# An antibody Fv against a DUF4258 domain protein

The starting design is an antibody Fv whose loops straddle one face of its target, a DUF4258 domain-containing protein from the FCB group of bacteria.

Target: MQNRLKLRRHAHERRFKRDIRRDEIREVLENGEVIEERPEATPFPKYTMLGWTRYGSRPLHVVAADDEEKDVTYVLTVYEPDPDLWTDDFREKRD

Starting design: VH: QVQLQQSGPELVRPGASVKMSCKASGYTFTKYSIHWVKQRPGQALEWIGMIIPTIEIATLNQKFRGKATLNVDKSSNTAYMQLSSLTSEDSAVYYCARRDSAIYYWGQGTTLTVSS VL: DIQMTQSPASLSASVGETVTITCRASENVDNRLTWYQQKQGKSPQLLVYNANKLAEGVPSRFSGSGSGTQFSLKINSLQPEDFGGYFCQHRLFNELTFGGGTKLEVK

Folding the sequences together gives this model.
Amino acid sequence: MQNRLKLRRHAHERRFKRDIRRDEIREVLENGEVIEERPEATPFPKYTMLGWTRYGSRPLHVVAADDEEKDVTYVLTVYEPDPDLWTDDFREKRD
Amino acid sequence: QVQLQQSGPELVRPGASVKMSCKASGYTFTKYSIHWVKQRPGQALEWIGMIIPTIEIATLNQKFRGKATLNVDKSSNTAYMQLSSLTSEDSAVYYCARRDSAIYYWGQGTTLTVSS
Amino acid sequence: DIQMTQSPASLSASVGETVTITCRASENVDNRLTWYQQKQGKSPQLLVYNANKLAEGVPSRFSGSGSGTQFSLKINSLQPEDFGGYFCQHRLFNELTFGGGTKLEVK
Repeated sequence: MQNRLKLRRHAHERRFKRDIRRDEIREVLENGEVIEERPEATPFPKYTMLGWTRYGSRPLHVVAADDEEKDVTYVLTVYEPDPDLWTDDFREKRD
Repeated sequence: QVQLQQSGPELVRPGASVKMSCKASGYTFTKYSIHWVKQRPGQALEWIGMIIPTIEIATLNQKFRGKATLNVDKSSNTAYMQLSSLTSEDSAVYYCARRDSAIYYWGQGTTLTVSS
Repeated sequence: DIQMTQSPASLSASVGETVTITCRASENVDNRLTWYQQKQGKSPQLLVYNANKLAEGVPSRFSGSGSGTQFSLKINSLQPEDFGGYFCQHRLFNELTFGGGTKLEVK
């Protein structure tokens, strides 16, 4: 992986003390699946990735935007999805 | 009506492995996770892990890594748990439970006895 | 891991008394706290979910309260069928952890 990651200040969820490491975020961005896109977002299109870290035991959502000119991925939000709010595979929000 | 039917009691020797089942009915099996829980006699419940049938990804309590393996057979709506390298500490009732948001539906339990 | 500390471990009471059982989480679990009743040899039976929501068919003498790290189950005017085991469970994210349990025995 060659591009740089820049985490936005307050990218992490602060309600809970469950650390999410930079290498986990990188793993999700490299090996995960896009579950939501906002192509209209500015200054760069946004997307949400779902990935599984810690040997498949930990789901994560990473909201990111790519600056292709600078070869930088901005991490806007990262969190462990709440199974009360998301389907059990974490691909869709519950009604 | 949601039902989880677990396999019958097991009596095994130390060092062996055992595989127990949890057959689901009354709902779309692939839409809900299945959790596994251990309860030794007179003791608290202990979470072993869960599996998501759609993507077949298992999450295990760290204490059970190397001890428990979780699988599903989507064609038979059945979840399986295998326990390896059995010791007397593994003697317990094991429950499966289906999660639906805040609510869990429990199976009847499978009693495992590990004796020399 | 988030630890759950349940107290008391055992409790003696008479029919008609009011009792309270508590659970404390080592970290914030929001309202993701569930109370179960468990009779000897039986699967857990749901009483309260989301800390304070009474499950279908559960008598109104049961109530739950709390949020974050401190939670209580209250049983008003105990009935003979209320004696047995009780435990709490958090379900924050994919993790489940259970309290140590409370045996409620007739005095």

Numbering runs sequentially along each chain, not by an antibody scheme. All structures and outcomes here are a model's predictions, unverified by experiment.

Heavy CDR2 leans on target W52, while light CDR1 and CDR3 meet target R15, F16 and R18. Arginines from both chains reach into an acidic target loop containing D82, D84 and D88. Each candidate is compared with the working design, the best so far.

## Light CDR3 and the surrounding loops

Heavy S101 and light N94 only graze the target, light R32 forms salt bridges with target D82 and D84, and light F93 nestles among target F16, R18 and E80 through P83. After heavy S101H and light R32Q/F93L/N94K, does the Fv bind more or less avidly? Far less, the model predicts, and it finds no reliable pose. Losing a charge and an aromatic ring could both hurt, but four simultaneous swaps hide the cause.

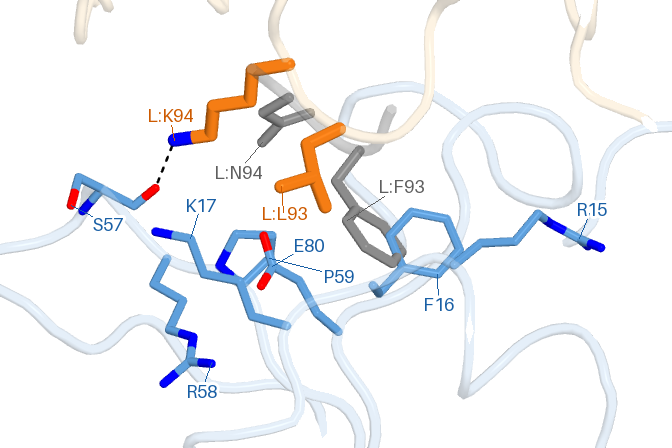
Light F93L/N94K near target F16 and E80, with old side chains gray, new ones orange and target residues blue. Each close-up shows one of several predicted models, with close polar atoms joined by dashes; the text counts only contacts that most of the models share.

Heavy Y32, heavy T59 and light N28 make only glancing contacts, beside the many made by light F93. Does heavy Y32R/T59E with light N28F/F93N make a better binder? No, a worse one is predicted, with uncertain placement. A small amide may be a poor substitute for the phenyl ring, though that swap is not isolated.

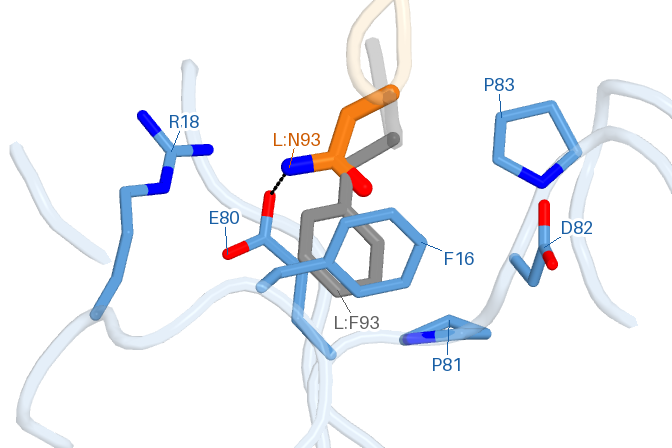
Light F93N among target F16, R18 and E80 through P83.

Heavy I57 rests on target W52 and G56, heavy Y32 and A58 hardly touch, and light R32 holds two aspartates. Is heavy Y32K/I57Q/A58H with light R32H predicted to strengthen or weaken binding? To weaken it greatly, leaving no dependable pose. Histidine is mostly neutral and glutamine polar, so both salt bridges and hydrophobic contact may suffer.

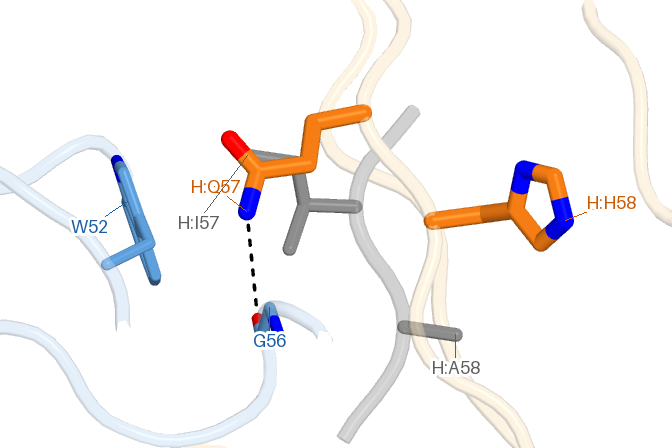
Heavy I57Q/A58H beside target W52 and G56.

Heavy S33 hydrogen-bonds to target D88, partly through its backbone. Light F93 sits against target F16, light N94 skims the surface, and light E27 has no steady partner. Is heavy S33P with light E27D/F93Y/N94D worth pursuing? No, predicted binding is far worse and the pose unresolved. Proline has neither a backbone NH nor a hydroxyl to offer, which is one plausible cause.

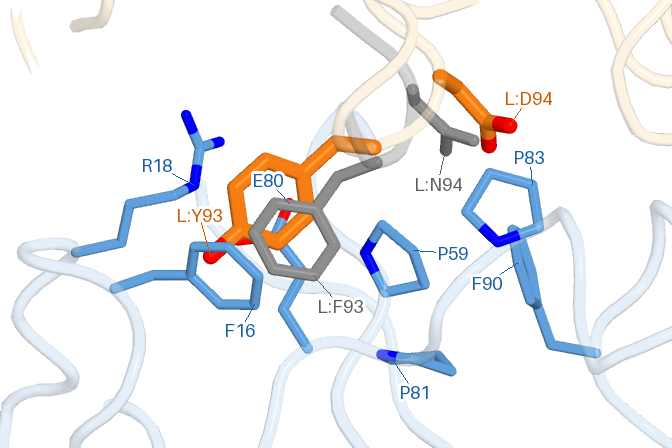
Light F93Y/N94D, overlaid on the earlier pose, near target F16, P83 and F90.

Light R91 forms a salt bridge with target D84. How does light R91S compare with the working design? It probably underperforms, and cannot be docked with confidence. This lone swap suggests the bridge matters, since serine is uncharged and much shorter.

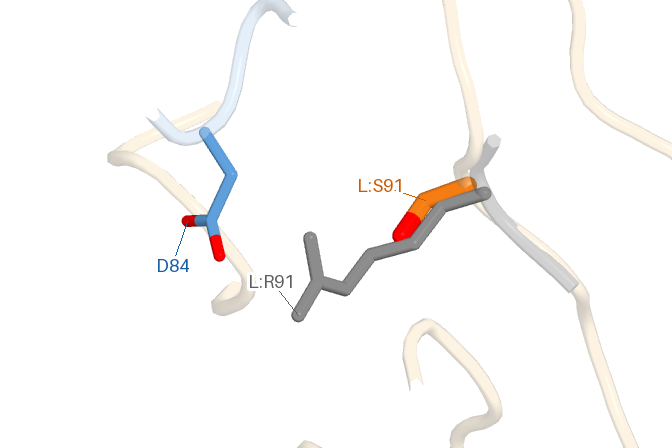
Light R91S opposite target D84.

## Facing the acidic loop

Heavy K31 and Y32 brush target D88, heavy I55 lies against target W52, and light R91 pairs with target D84. After heavy K31R/Y32W/I55V and light R91F, is binding more or less avid? Much less, by prediction, with no settled pose. Losing light R91 again fits the result, although the other swaps may contribute.

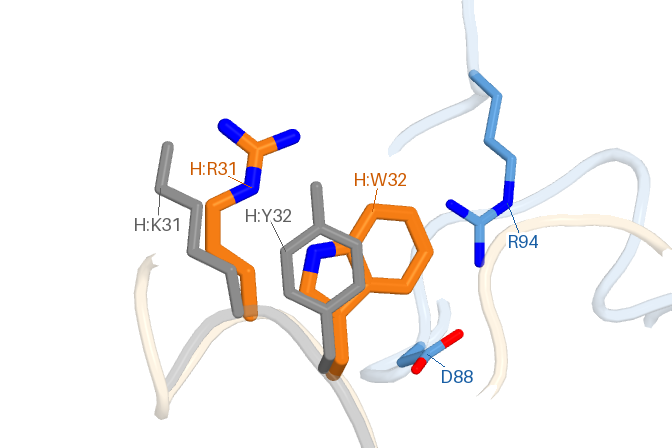
Heavy K31R/Y32W, overlaid on the earlier pose, near target D88 and R94.

Heavy A102 just reaches target D84. Does heavy A102Y make a better binder? No, the model expects a far worse one and cannot place it. Perhaps tyrosine crowds the arginines around that aspartate, but the contacts do not show why.

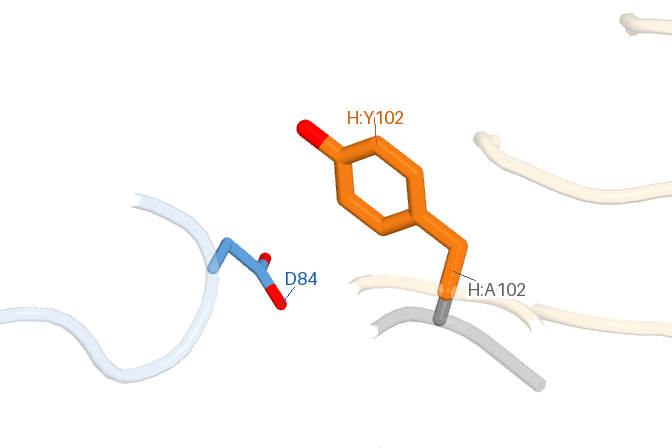
Heavy A102Y beside target D84.

Heavy S33 bonds to target D88, while heavy R99, light R32 and light R91 all converge on target D84. Is heavy S33G/R99S with light R32K/R91K predicted to strengthen or weaken binding? To weaken it sharply, with no trustworthy pose. The lysines keep their charge, but a hydroxyl and a positive charge disappear, and no single swap can be blamed.

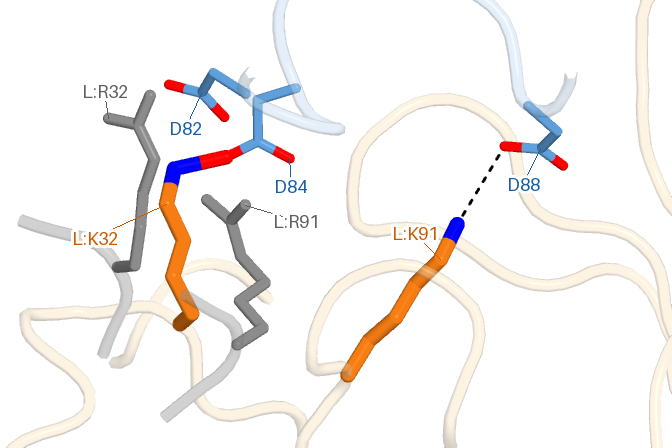
Light R32K/R91K facing target D82, D84 and D88.

Light N94 grazes target P83 and F90. Is light N94S worth pursuing? Not for binding, which is predicted to stay about level. Serine still brushes target P83, so the amide apparently adds little.

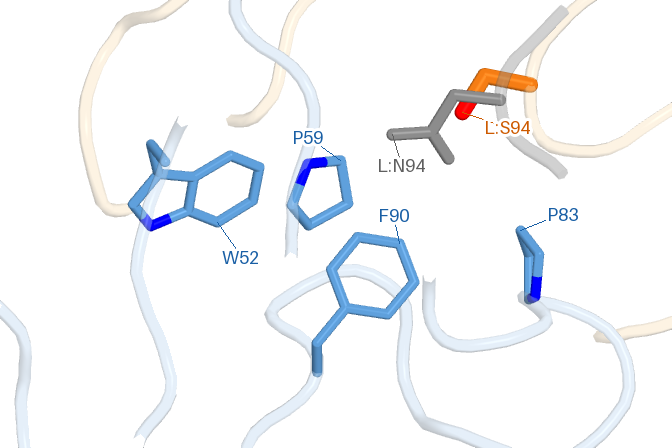
Light N94S near target P83 and F90.

Heavy R99 lies against target P83 and pairs with target D84. How does heavy R99D compare with the working design? It probably underperforms by a wide margin, and no convincing pose emerges. A carboxylate among the target's aspartates likely turns attraction into repulsion.

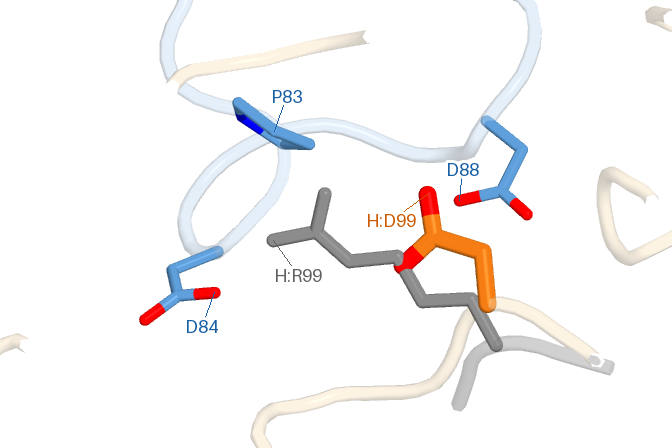
Heavy R99D, overlaid on the earlier pose, near target P83, D84 and D88.

## The light-chain rim and heavy CDR2 and CDR3

Light E27 has no lasting target contact. After light E27D, is binding more or less avid? Apparently neither, as the prediction hardly moves. The shorter acid also goes unpartnered, and a new salt bridge elsewhere, from heavy K31 to target E92, brings no evident gain. The starting design remains the working design.

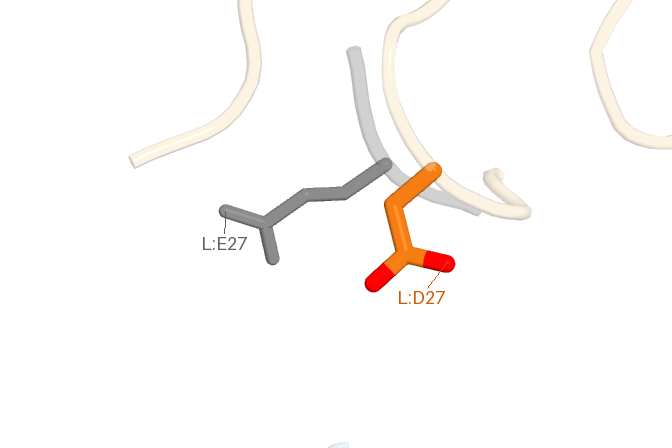
Light E27D, with the old binder overlaid on the new pose and no target residue close enough to draw.

Heavy S101 lightly touches target D84 and R94. Does heavy S101R make a better binder? Yes, the model says, and it becomes the working design. Arginine presses against both residues, despite the like charge of target R94. No salt bridge appears, so fuller contact is the likelier explanation.

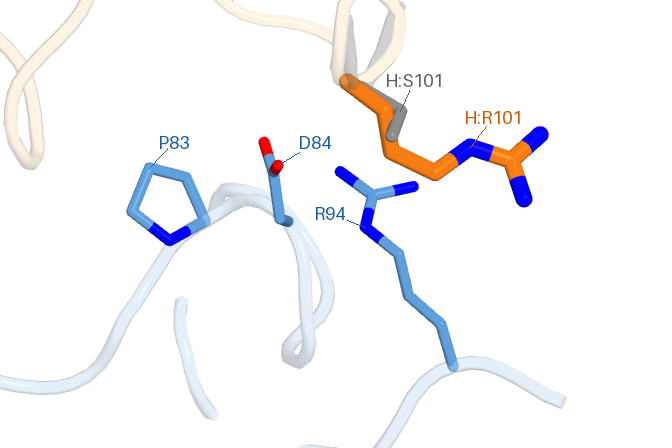
Heavy S101R beside target P83, D84 and R94.

Light A55, in CDR2, has no regular contact with the target. Is light A55K predicted to strengthen or weaken binding? Neither, so it is set aside. Lysine finds no partner either, presumably being too distant.

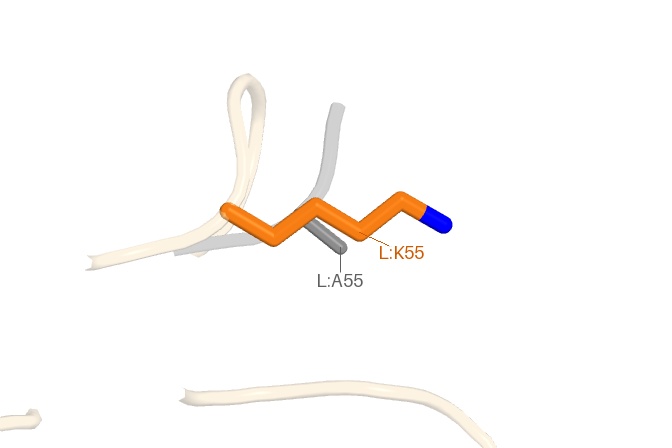
Light A55K, with no target residue close enough to draw.

Heavy I57 now rests on target W52 alone. Is heavy I57W worth pursuing? Yes, it is predicted to bind better and is carried forward. The broad indole covers target W52, S57, R58 and P59, probably burying more of these strands. Elsewhere, heavy I52 reaches target F90, and light F93 loses target R18.

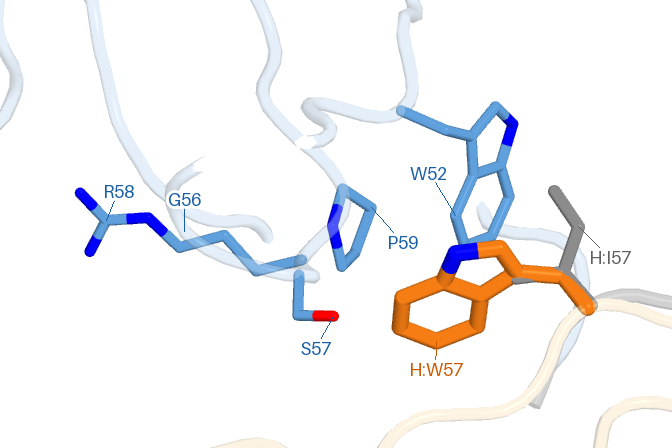
Heavy I57W against target W52 and G56 through P59.

Heavy R101 lies against target D84 and R94. How does heavy R101V compare with the working design? It probably matches it, and arginine stays. Valine keeps both contacts without the like-charge pairing, while heavy T59 gains a hydrogen bond to target S57 and light N94 meets target F90. Filling this space apparently matters more than charge.

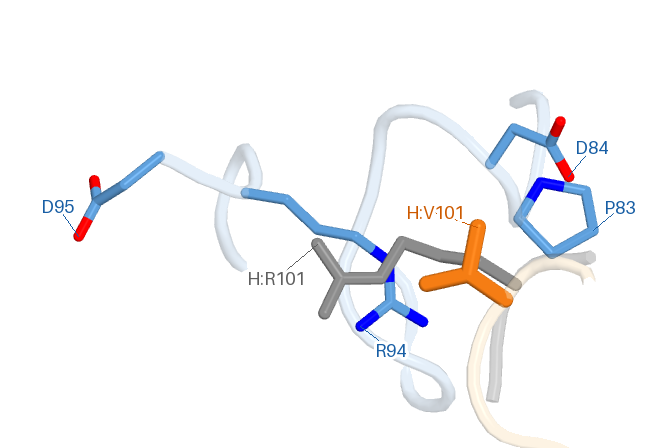
Heavy R101V near target P83, D84, R94 and D95.

## The salt bridges and their neighbours

Four salt-bridging residues come next: heavy R99, now paired with target D88; light D30, with target R15; light R32, with target D82 and D84; and light E95, with target R18. After heavy R99H and light D30E/R32H/E95W, is binding more or less avid? Far less, the model indicates, and the pose is indeterminate. Three largely neutral replacements probably strip away too much charge pairing.

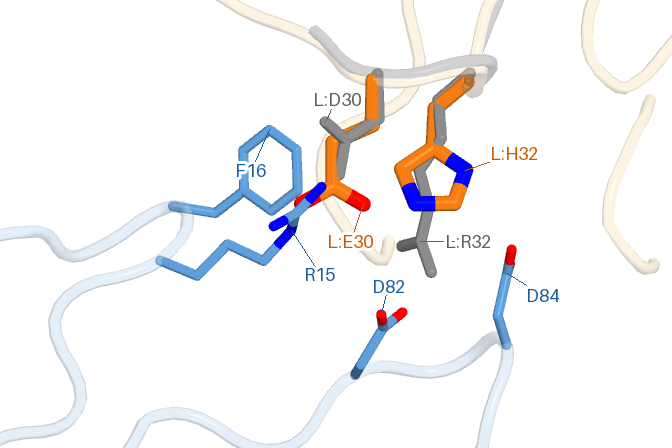
Light D30E/R32H, overlaid on the earlier pose, near target R15, F16, D82 and D84.

Heavy I52 touches target W52, D88 and F90, and light R32 bridges target D82 and D84. Heavy P53 and light A55 have no steady contacts. Does heavy I52V/P53T with light R32K/A55K make a better binder? Yes, by prediction, and all four swaps enter the working design.

Heavy V52 touches target W52 and D89, light K32 keeps both bridges, and the other two remain unpartnered. Heavy S33 settles against target D88, heavy T59 hydrogen-bonds to target S57, and light F93 trades target P81 for R18. The loops may seat better, but no swap earns individual credit, and light A55K alone made no clear difference earlier.

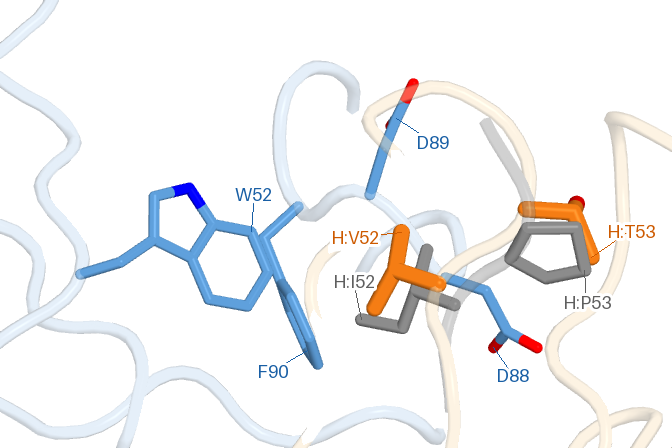
Heavy I52V/P53T near target W52, D88, D89 and F90.

Light N50 only skims target D84. Is light N50Y predicted to strengthen or weaken binding? Neither, and it is not kept. Tyrosine lies against target D84 and hydrogen-bonds to it, and light R91 gains target D82 and P83. However, light L92 loses target F16 and light F93 loses target R18, so gains and losses may cancel.

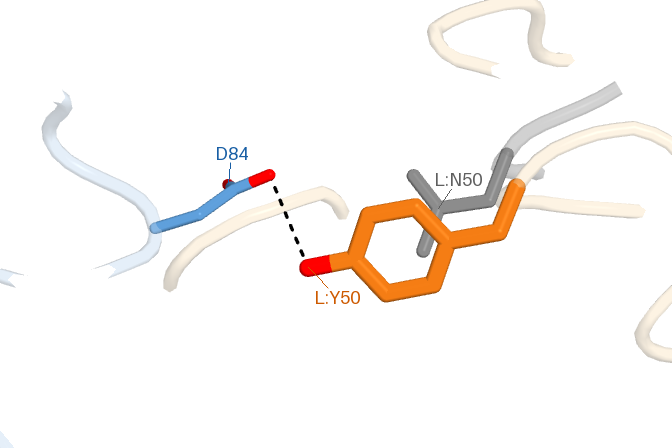
Light N50Y beside target D84.

## What the target wants

The best design carries heavy I52V/P53T/I57W/S101R and light R32K/A55K. It is predicted to bind far better than the start, with moderate confidence in its interface.

Final design: VH: QVQLQQSGPELVRPGASVKMSCKASGYTFTKYSIHWVKQRPGQALEWIGMIVTTIEWATLNQKFRGKATLNVDKSSNTAYMQLSSLTSEDSAVYYCARRDRAIYYWGQGTTLTVSS VL: DIQMTQSPASLSASVGETVTITCRASENVDNKLTWYQQKQGKSPQLLVYNANKLKEGVPSRFSGSGSGTQFSLKINSLQPEDFGGYFCQHRLFNELTFGGGTKLEVK

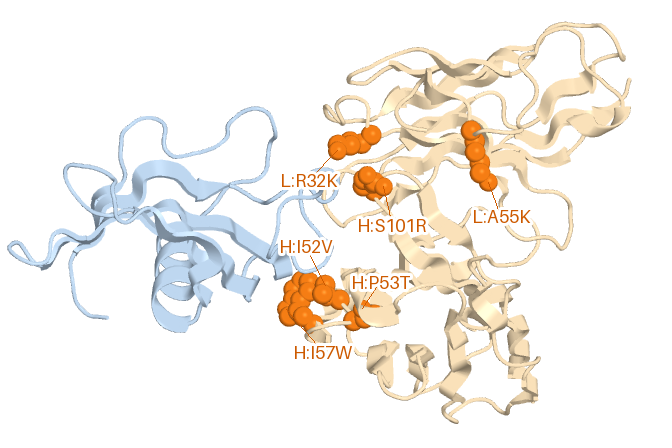
The final complex, with the target pale blue, the binder pale orange and changed side chains as orange spheres.

The predictions favor positive charge facing target D82, D84 and D88: arginine at heavy 99 and light 91, and lysine or arginine at light 32. They also favor a broad aromatic at heavy 57, beside smaller hydrophobes at heavy 52 and 55, over target W52. At heavy 101, arginine or valine can fill the space by target D84 and R94.

The best design also retains heavy S33 bonded to target D88, light L92 and F93 against target F16, and light D30 and E95 paired with target R15 and R18. None was changed alone, so their importance is less certain.

The predictions argue against an acid at heavy 99, removing the charge at light 91, and a bulky ring at heavy 102. Single swaps at light 27, 50, 55 and 94 change little, even when they add a hydrogen bond.